Mutational analysis of a nanobody against a tail assembly protein

Target, tail assembly protein: MTTNSPVVVTMKDIRACKMCSGGTRDFFRRHNMDWSKFLAEGLPEEQFIATGDAMAMQVVNKARERHGR

Starting nanobody, numbered sequentially rather than by an antibody scheme: QVQLVESGGGLVQAGGSLRLSCAASGFTDPIVAMAWYRQAPGKEREWVAAIVIRYGDTRYADSVKGRFTISRDNAKNTVYLQMNSLKPEDTAVYYCNVNTRVSANTYESYWGQGTQVTVSA

Folding the sequences together gives this model.
């Protein structure tokens, strides 16, 4: 079990939640999250959790499922 | 029994400084991140700054970058917002936000009662 590494959220997880791209881009802007870095390598789950946003938590849950967690 | 106690708000003249505190107590689950939001009258709540506890990474809204600093005291489970060079547009109720990991796939978000910051011209 590789449980100590942070889960990395990627665009796969956004798509799994069926979120629109416009709303996702705006969310990143509102929280000053790095869109280019996200597209290139993803972002750690903690950045999403730090928003306190229920939709961000759903995305994190999809990412964790994808990593077997 | 979870408590978030915000303090440090008040009335200050433009160009002045304030330091907000948010003391977190009664948490039994690991705190993942802490943040500050603000809401001005008639406006939507706006994210201001956040800190990721594990790494200490900080992020700031563009409107406050360079003027506000978020920090924490690990020993006290307390997060601070140092606000310098305050402007009238910074007038708002400032809310502390704490996010915990309850289980592998469950997170809880907690909000303080808010502290008023008023910046006069």
């Amino acid at each position: 079990m590789t449980t100590n590494s942070p889960v990395v959220v990627t665009m796969k997880d956004i798509r799994a939640c069926k979120m629109c791209s416009g709303g996702t881009r705006d969310f990143f802007r509102r929280h000053n999250m790095d869109w280019s870095k996200f597209l290139a390598e993803g972002l750690p789950e903690e950045q999403f959790i730090a928003t306190g946003d229920a939709m961000a938590m759903q995305v994190v849950n999809k990412a964790r499922e994808r990593h077997g967690r | 029994q979870v408590q978030l106690v915000e303090s440090g708000g008040g009335l200050v003249q433009a160009g002045g400084s304030l330091r907000l505190s948010c003391a977190a107590s009664g948490f039994t689950d690991p705190i993942v991140a802490m943040a500050w939001y603000r809401q001005a009258p008639g406006k939507e709540r706006e994210w201001v700054a956040a800190i990721v506890i594990r790494y200490g990474d900080t992020r700031y809204a563009d409107s406050v970058k360079g003027r506000f600093t978020i920090s924490r005291d690990n020993a006290k489970n307390t997060v601070y917002l140092q606000m310098n060079s305050l402007k009238p547009e910074d007038t708002a109720v400032y809310y502390c936000n704490v996010n915990t990991r309850v289980s592998a796939n469950t997170y809880e978000s907690y909000w303080g009662q808010g502290t008023q910051v008023t910046v006069s011209a």

All structures and mutational effects were computed, and none was measured experimentally.

Round 1. The starting nanobody received R54T+N105G+S109A. Its Arg54 (CDR2) had hydrogen-bonded to the target's Asn4 backbone, while in CDR3 the Asn105 backbone had bonded to target Asn61 and Ser109 had grazed target Gly52. The combination was predicted to weaken binding, so the starting design remained the incumbent. No reliable binding mode emerged, possibly because threonine was too short to replace arginine's hydrogen bond.

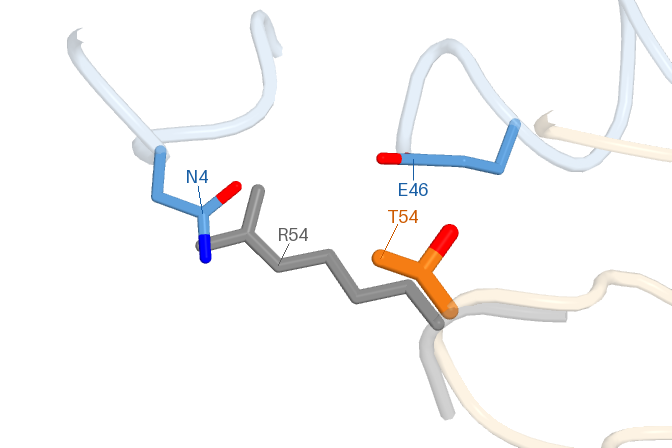
R54T beside target Asn4 and Glu46, with the old side chain in gray, the new in orange and target residues in blue. Each close-up shows one of several predicted models, with close polar atoms joined by dashes; only those that persist from model to model count as bonds in the text.

Round 2. D29S+V32I+N105G joined the same glycine mutation to two in CDR1, where Asp29 had lacked a steady contact and Val32 had rested against target Glu46 and Ile49. Predicted affinity was higher, and the variant became the incumbent. Ser29 stayed unengaged, Ile32 kept both contacts and Gly105 retained the bond to target Asn61, although binder Ala104 lost its backbone bond to target Arg64. Isoleucine's extra carbon may have improved the fit, but its contribution was not isolated.

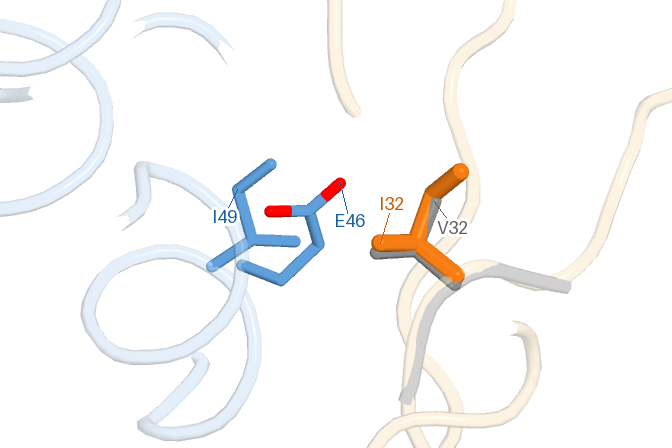
V32I with target Glu46 and Ile49.

Round 3. I32T+R54N replaced the isoleucine lying against target Glu46 and Ile49 and the arginine bonded to target Asn4. The pair was computed to be strongly unfavorable and was discarded. The nanobody could not be placed with confidence. Threonine offers less nonpolar surface and asparagine lacks arginine's reach and charge, so either could have been responsible.

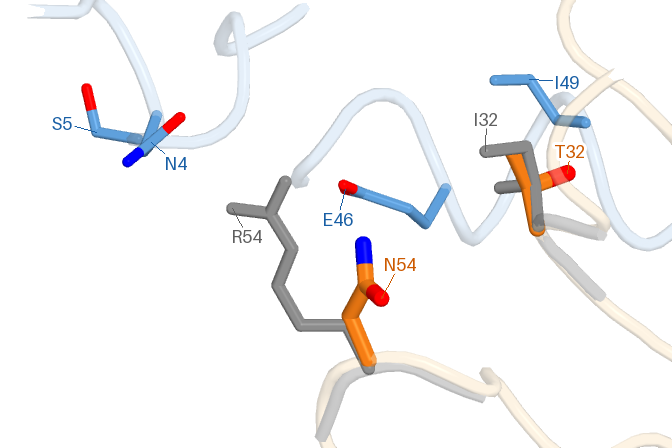
I32T+R54N overlaid on the incumbent's pose, with target Asn4, Ser5, Glu46 and Ile49.

Round 4. Y55M+N99H altered CDR2 Tyr55, which had contacted target Pro6, and CDR3 Asn99, which had hydrogen-bonded to the target's Ile49 backbone and touched its Ile49 and Met57. The variant was predicted to bind much more weakly. Met55 met target Pro44 instead, and His99 kept the Ile49 contacts but traded target Met57 for Ala50. Despite some new packing elsewhere, binder Tyr37, Arg59 and Gly105 lost interactions with target His31, Gln47 and Asn61, respectively, suggesting that the interface had shifted.

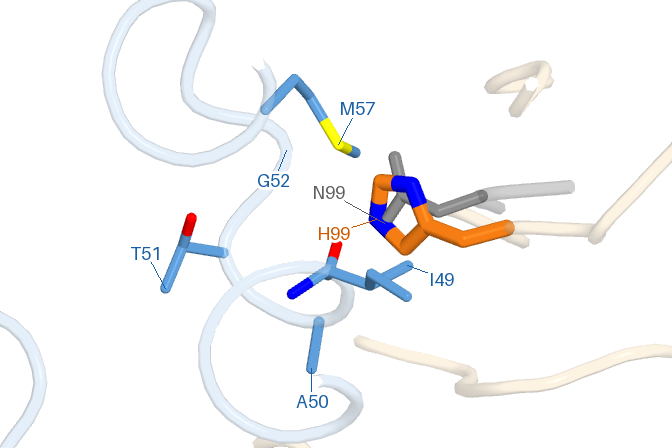
N99H with target Ile49, Ala50, Thr51, Gly52 and Met57.

Round 5. N99H+R101Y paired that histidine with a mutation of CDR3 Arg101, which had formed a salt bridge with target Glu45 while lying against the like-charged target Arg64. The prediction was strongly deleterious, and the incumbent stood. No dependable complex was obtained. Losing the salt bridge and accommodating two rings may have outweighed any relief of charge repulsion.

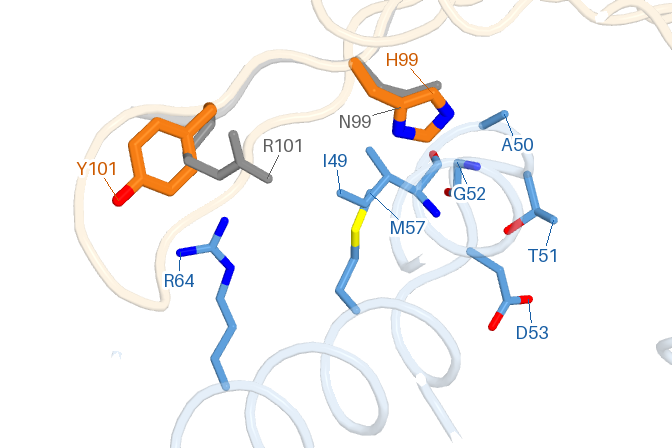
N99H+R101Y overlaid on the incumbent's pose, near target Ile49, Met57 and Arg64.

Round 6. R54K+R59W changed two CDR2 arginines: Arg54, bonded to target Asn4, and Arg59, which had bonded to the target's His31 backbone and leaned on its Gln47. Predicted affinity was far lower. The binding orientation was uncertain even though lysine preserved the charge at position 54, so arginine's particular hydrogen-bonding geometry may have mattered at either site.

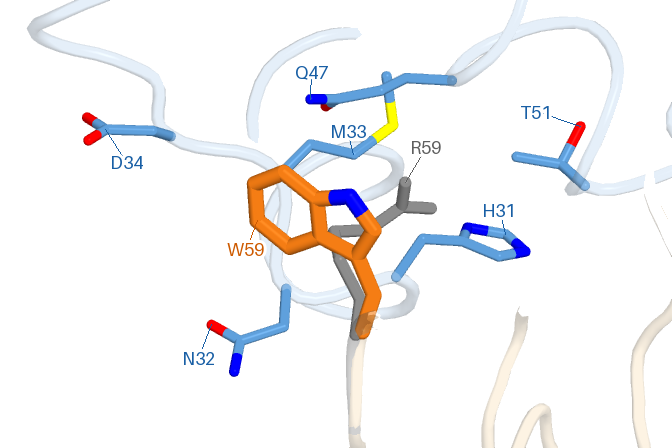
R59W overlaid on the incumbent's pose, near target His31, Asn32 and Gln47.

Round 7. A104R+G105R placed two arginines in CDR3, where Ala104 had made no lasting contact and Gly105 only its backbone bond to target Asn61. The pair was predicted to strengthen binding and was carried forward. Both arginines hydrogen-bonded to the backbone of target Arg69. Arg104 also lay against that residue and restored the backbone bond to target Arg64, while Arg105 kept the Asn61 bond and added packing there. Reaching the target's C-terminal end probably compensated for bringing Arg105 near the positive charge of target Arg64.

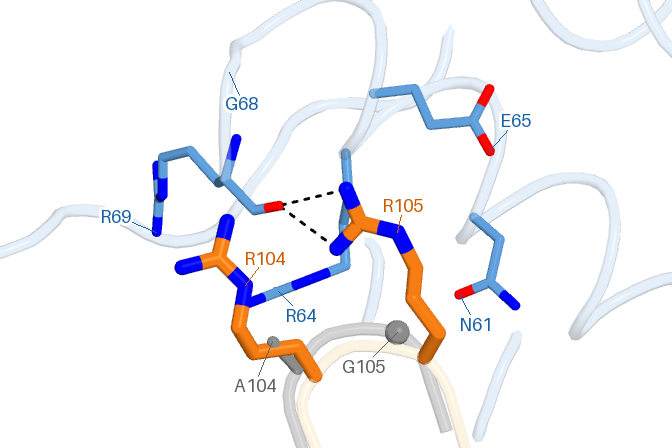
A104R+G105R with target Asn61, Arg64, Glu65, Gly68 and Arg69.

Round 8. I32V+D57S+R105N restored two starting residues and changed CDR2 Asp57, which had only brushed target Gln47. Ile32 had contacted target Glu46 and Ile49, and Arg105 target Asn61 and Arg69. The set was computed to be highly unfavorable. Val32 retained only Ile49, Asn105 kept only the Asn61 bond, and Ser57 grazed target Glu46. A few contacts appeared elsewhere, but binder Arg101 lost its salt bridge and Arg104 its bond to target Arg64, so a loosened CDR3 was a plausible cause.

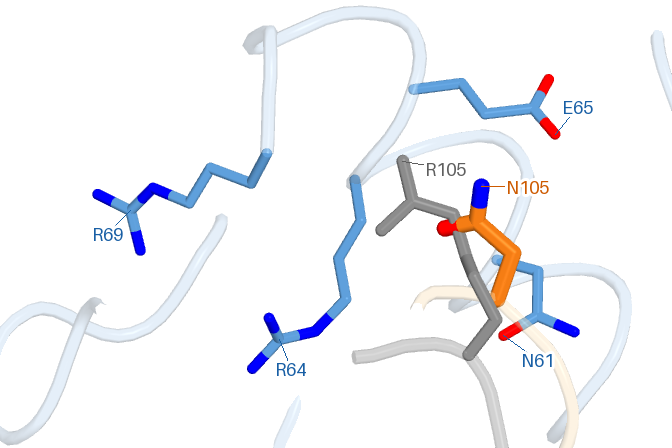
R105N with target Asn61, Arg64, Glu65 and Arg69.

Round 9. I32S+R59T+R104E affected all three loops, at residues that had engaged target Glu46 and Ile49 (Ile32), His31 and Gln47 (Arg59), and Arg64 and Arg69 (Arg104). Much weaker binding was predicted, with no well-defined complex. Serine and threonine were probably too small to maintain the old contacts, and glutamate cannot donate arginine's side-chain hydrogen bonds.

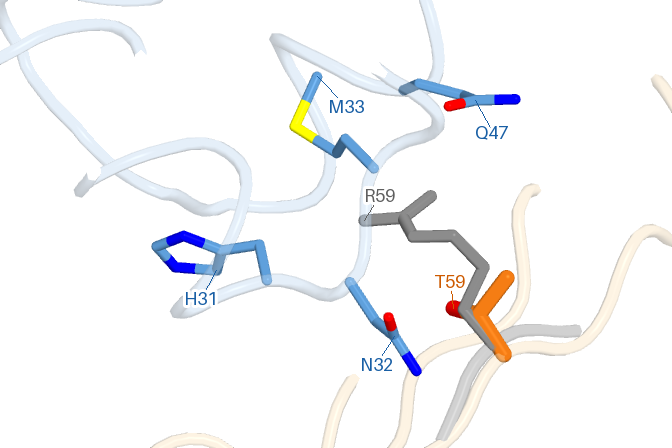
R59T overlaid on the incumbent's pose, with target His31, Asn32, Met33 and Gln47.

Round 10. V52Y+R54W introduced two aromatics into CDR2. Val52 had sat against target Glu46, and Arg54 in this incumbent had only skimmed target Thr2, Asn4, Pro6 and Glu46. The mutations were predicted to be severely deleterious. No trustworthy arrangement was found, perhaps because the space beside Glu46 could not accommodate such large rings.

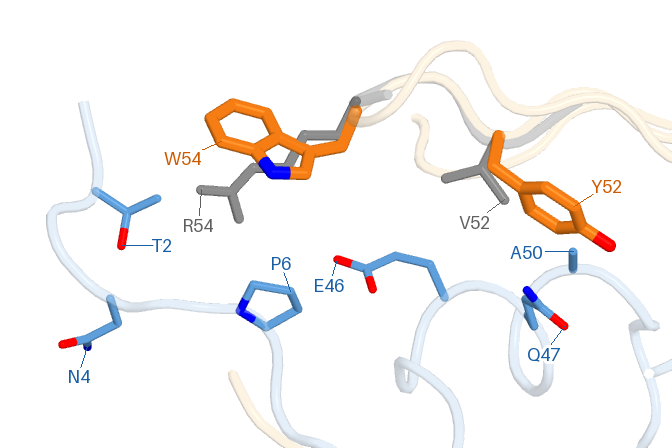
V52Y+R54W overlaid on the incumbent's pose, near target Pro6, Glu46, Gln47 and Ala50.

Round 11. A33S+R54S+N99Y replaced CDR1 Ala33, which had touched target Ala50, the lightly engaged Arg54, and Asn99, which had rested on target Ile49. Predicted affinity fell far below the incumbent's. New contacts could not be assigned reliably. Tyrosine may have crowded the target around Ile49, although either serine could also have contributed.

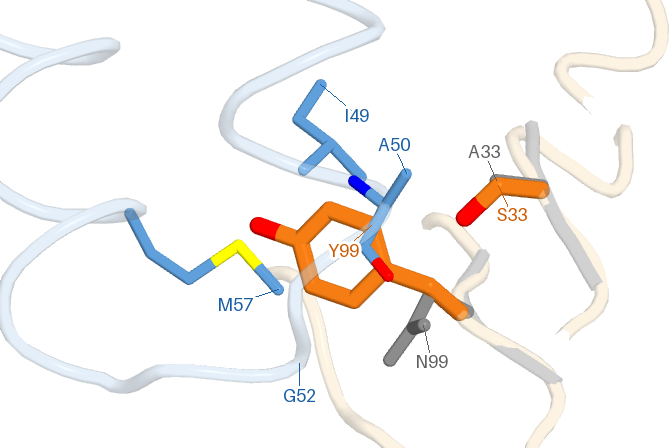
A33S+N99Y overlaid on the incumbent's pose, with target Ile49, Ala50, Gly52 and Met57.

Round 12. A33K+S109T enlarged the alanine facing target Ala50 and the serine at the edge of target Gly52. The pair was predicted to weaken binding greatly, and the nanobody had no settled position. Lysine was the likelier cause, since a long, charged side chain would fit poorly into a close contact between two methyl groups.

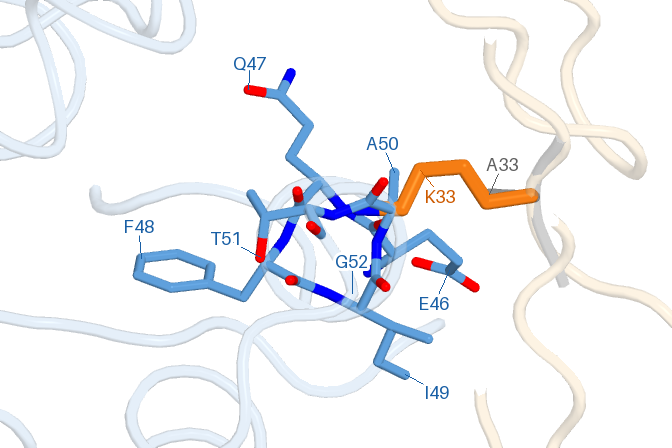
A33K overlaid on the incumbent's pose, with target Glu46 through Gly52.

Round 13. Y55D+Y107H removed two tyrosines. Tyr55 had contacted target Pro6, and CDR3 Tyr107 had covered target Ile49, Met57 and Asn61, hydrogen-bonding to the last. The change was predicted to be beneficial and gave a new incumbent. Asp55 made no steady contact, while His107 kept Ile49 and Met57. Binder Arg54 now lay against Pro6 and formed a salt bridge with target Glu46, although Arg104 lost its hydrogen bond to target Arg69. A better-seated Arg54 may have helped, as the contacts at the mutated sites did not explain the gain.

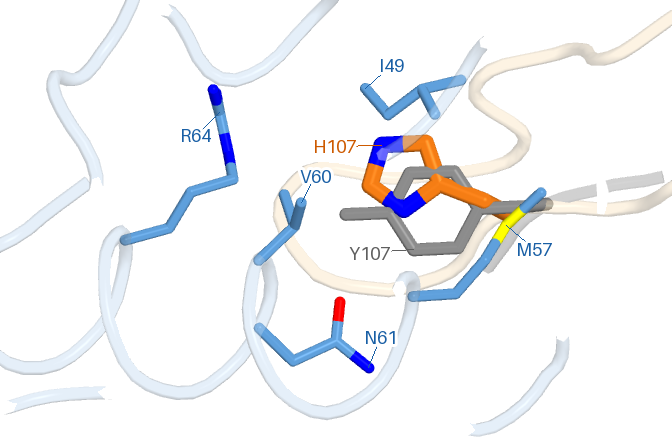
Y107H with target Ile49, Met57, Val60, Asn61 and Arg64.

Round 14. R54L+N99D+R105W replaced residues that had engaged target Pro6 and Glu46 (Arg54), Ile49 and Met57 (Asn99), and Asn61, Glu65 and Arg69 (Arg105). The variant was predicted to bind far more weakly and yielded no credible pose. Leucine cannot form the Glu46 salt bridge, nor can aspartate's side chain donate a hydrogen bond to the Ile49 backbone, and either loss may have contributed.

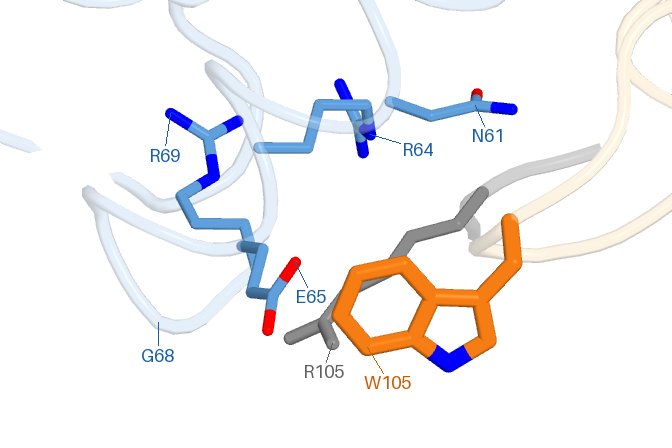
R105W overlaid on the incumbent's pose, near target Asn61, Glu65 and Arg69.

Round 15. R59Q+S109L changed Arg59, by now bonded to the backbones of target His31 and Gln47, and Ser109, which had marginal contact with target Gly52 and Met57. The result was computed to be very unfavorable. The nanobody adopted a different pose, with Gln59 on target Met11 and Leu109 on target Ser36. Arg59 may therefore have anchored the original orientation, though leucine could also have encouraged the move.

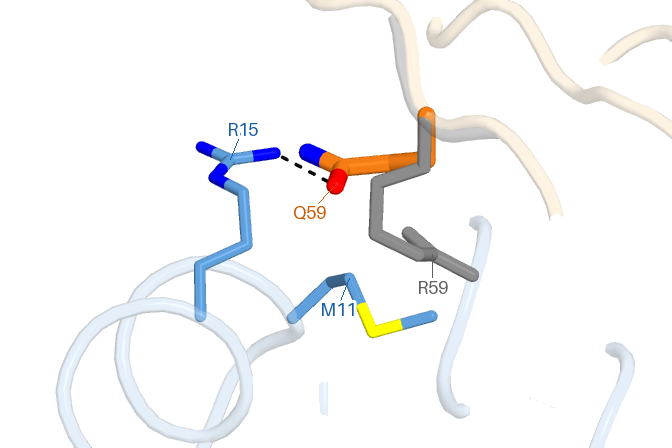
R59Q with target Met11 and Arg15, the incumbent being overlaid on the variant's pose.

Round 16. N99S+R101S shortened the asparagine contacting target Ile49 and Met57 and the arginine paired with target Glu45. Predicted affinity dropped sharply. Ser99 preserved the hydrogen bond and packing with Ile49 but lost Met57, and Ser101 had no stable partner. The missing salt bridge and reduced packing probably cost more than was gained by removing a positive charge near target Arg64.

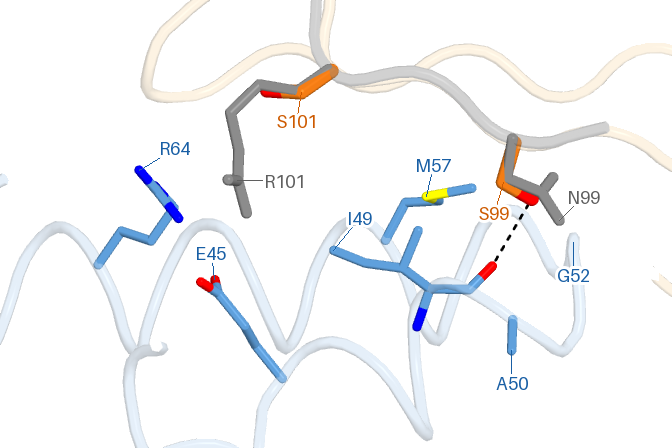
N99S+R101S near target Glu45, Ile49, Met57 and Arg64.

Round 17. R101M+R104G replaced the same salt-bridging arginine along with Arg104, which had bonded through its backbone to target Arg64 and lain against target Arg69. The pair was predicted to be strongly deleterious and was not kept. Met101 settled against target Ile49 and Arg64, but Gly104 disengaged, binder Arg105 lost its bond to target Asn61, and binder His107 left Ile49. Nonpolar packing apparently could not offset the lost charge pair and a possibly more flexible loop.

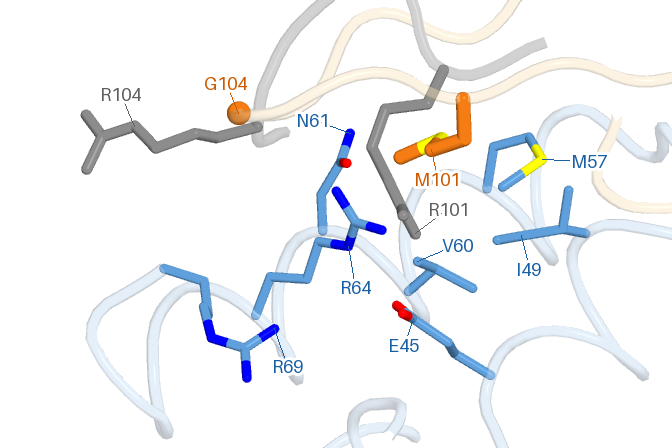
R101M+R104G near target Glu45, Ile49, Asn61, Arg64 and Arg69.

The best design was the round 13 incumbent, carrying D29S+V32I+Y55D+A104R+N105R+Y107H relative to the start. It was predicted to bind much more tightly than the starting nanobody, through a confidently modelled interface.

Final design: QVQLVESGGGLVQAGGSLRLSCAASGFTSPIIAMAWYRQAPGKEREWVAAIVIRDGDTRYADSVKGRFTISRDNAKNTVYLQMNSLKPEDTAVYYCNVNTRVSRRTHESYWGQGTQVTVSA

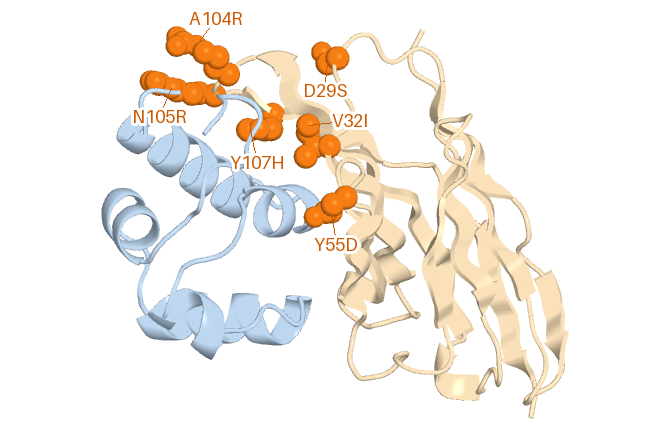
The final complex, with the target in pale blue, the nanobody in pale orange and side chains differing from the start as orange spheres.

Overall, the predictions favored compact nonpolar binder residues (Ile32, Ala33 and Val52) against target Glu46, Ile49 and Ala50, with the amide of Asn99 and the ring of His107 covering target Ile49 and Met57. Around this patch they favored arginines: Arg54 and Arg101 for salt bridges to target Glu46 and Glu45, Arg59 for the target backbone at His31 and Gln47, and Arg104 and Arg105 for the target's C-terminal stretch. Framework Tyr37, Trp47, Tyr60 and Asp62 together engaged target His31, Asn32 and Thr51 but were never varied.

The predictions disfavored variants that replaced binder Arg54, Arg59, Asn99 or Arg101, put bulky side chains at positions 33 or 52, or put small polar ones at 32. Because mutations always came in combination, these preferences remained inferences, pointing to a close-fitting center surrounded by long, positively charged hydrogen-bond donors.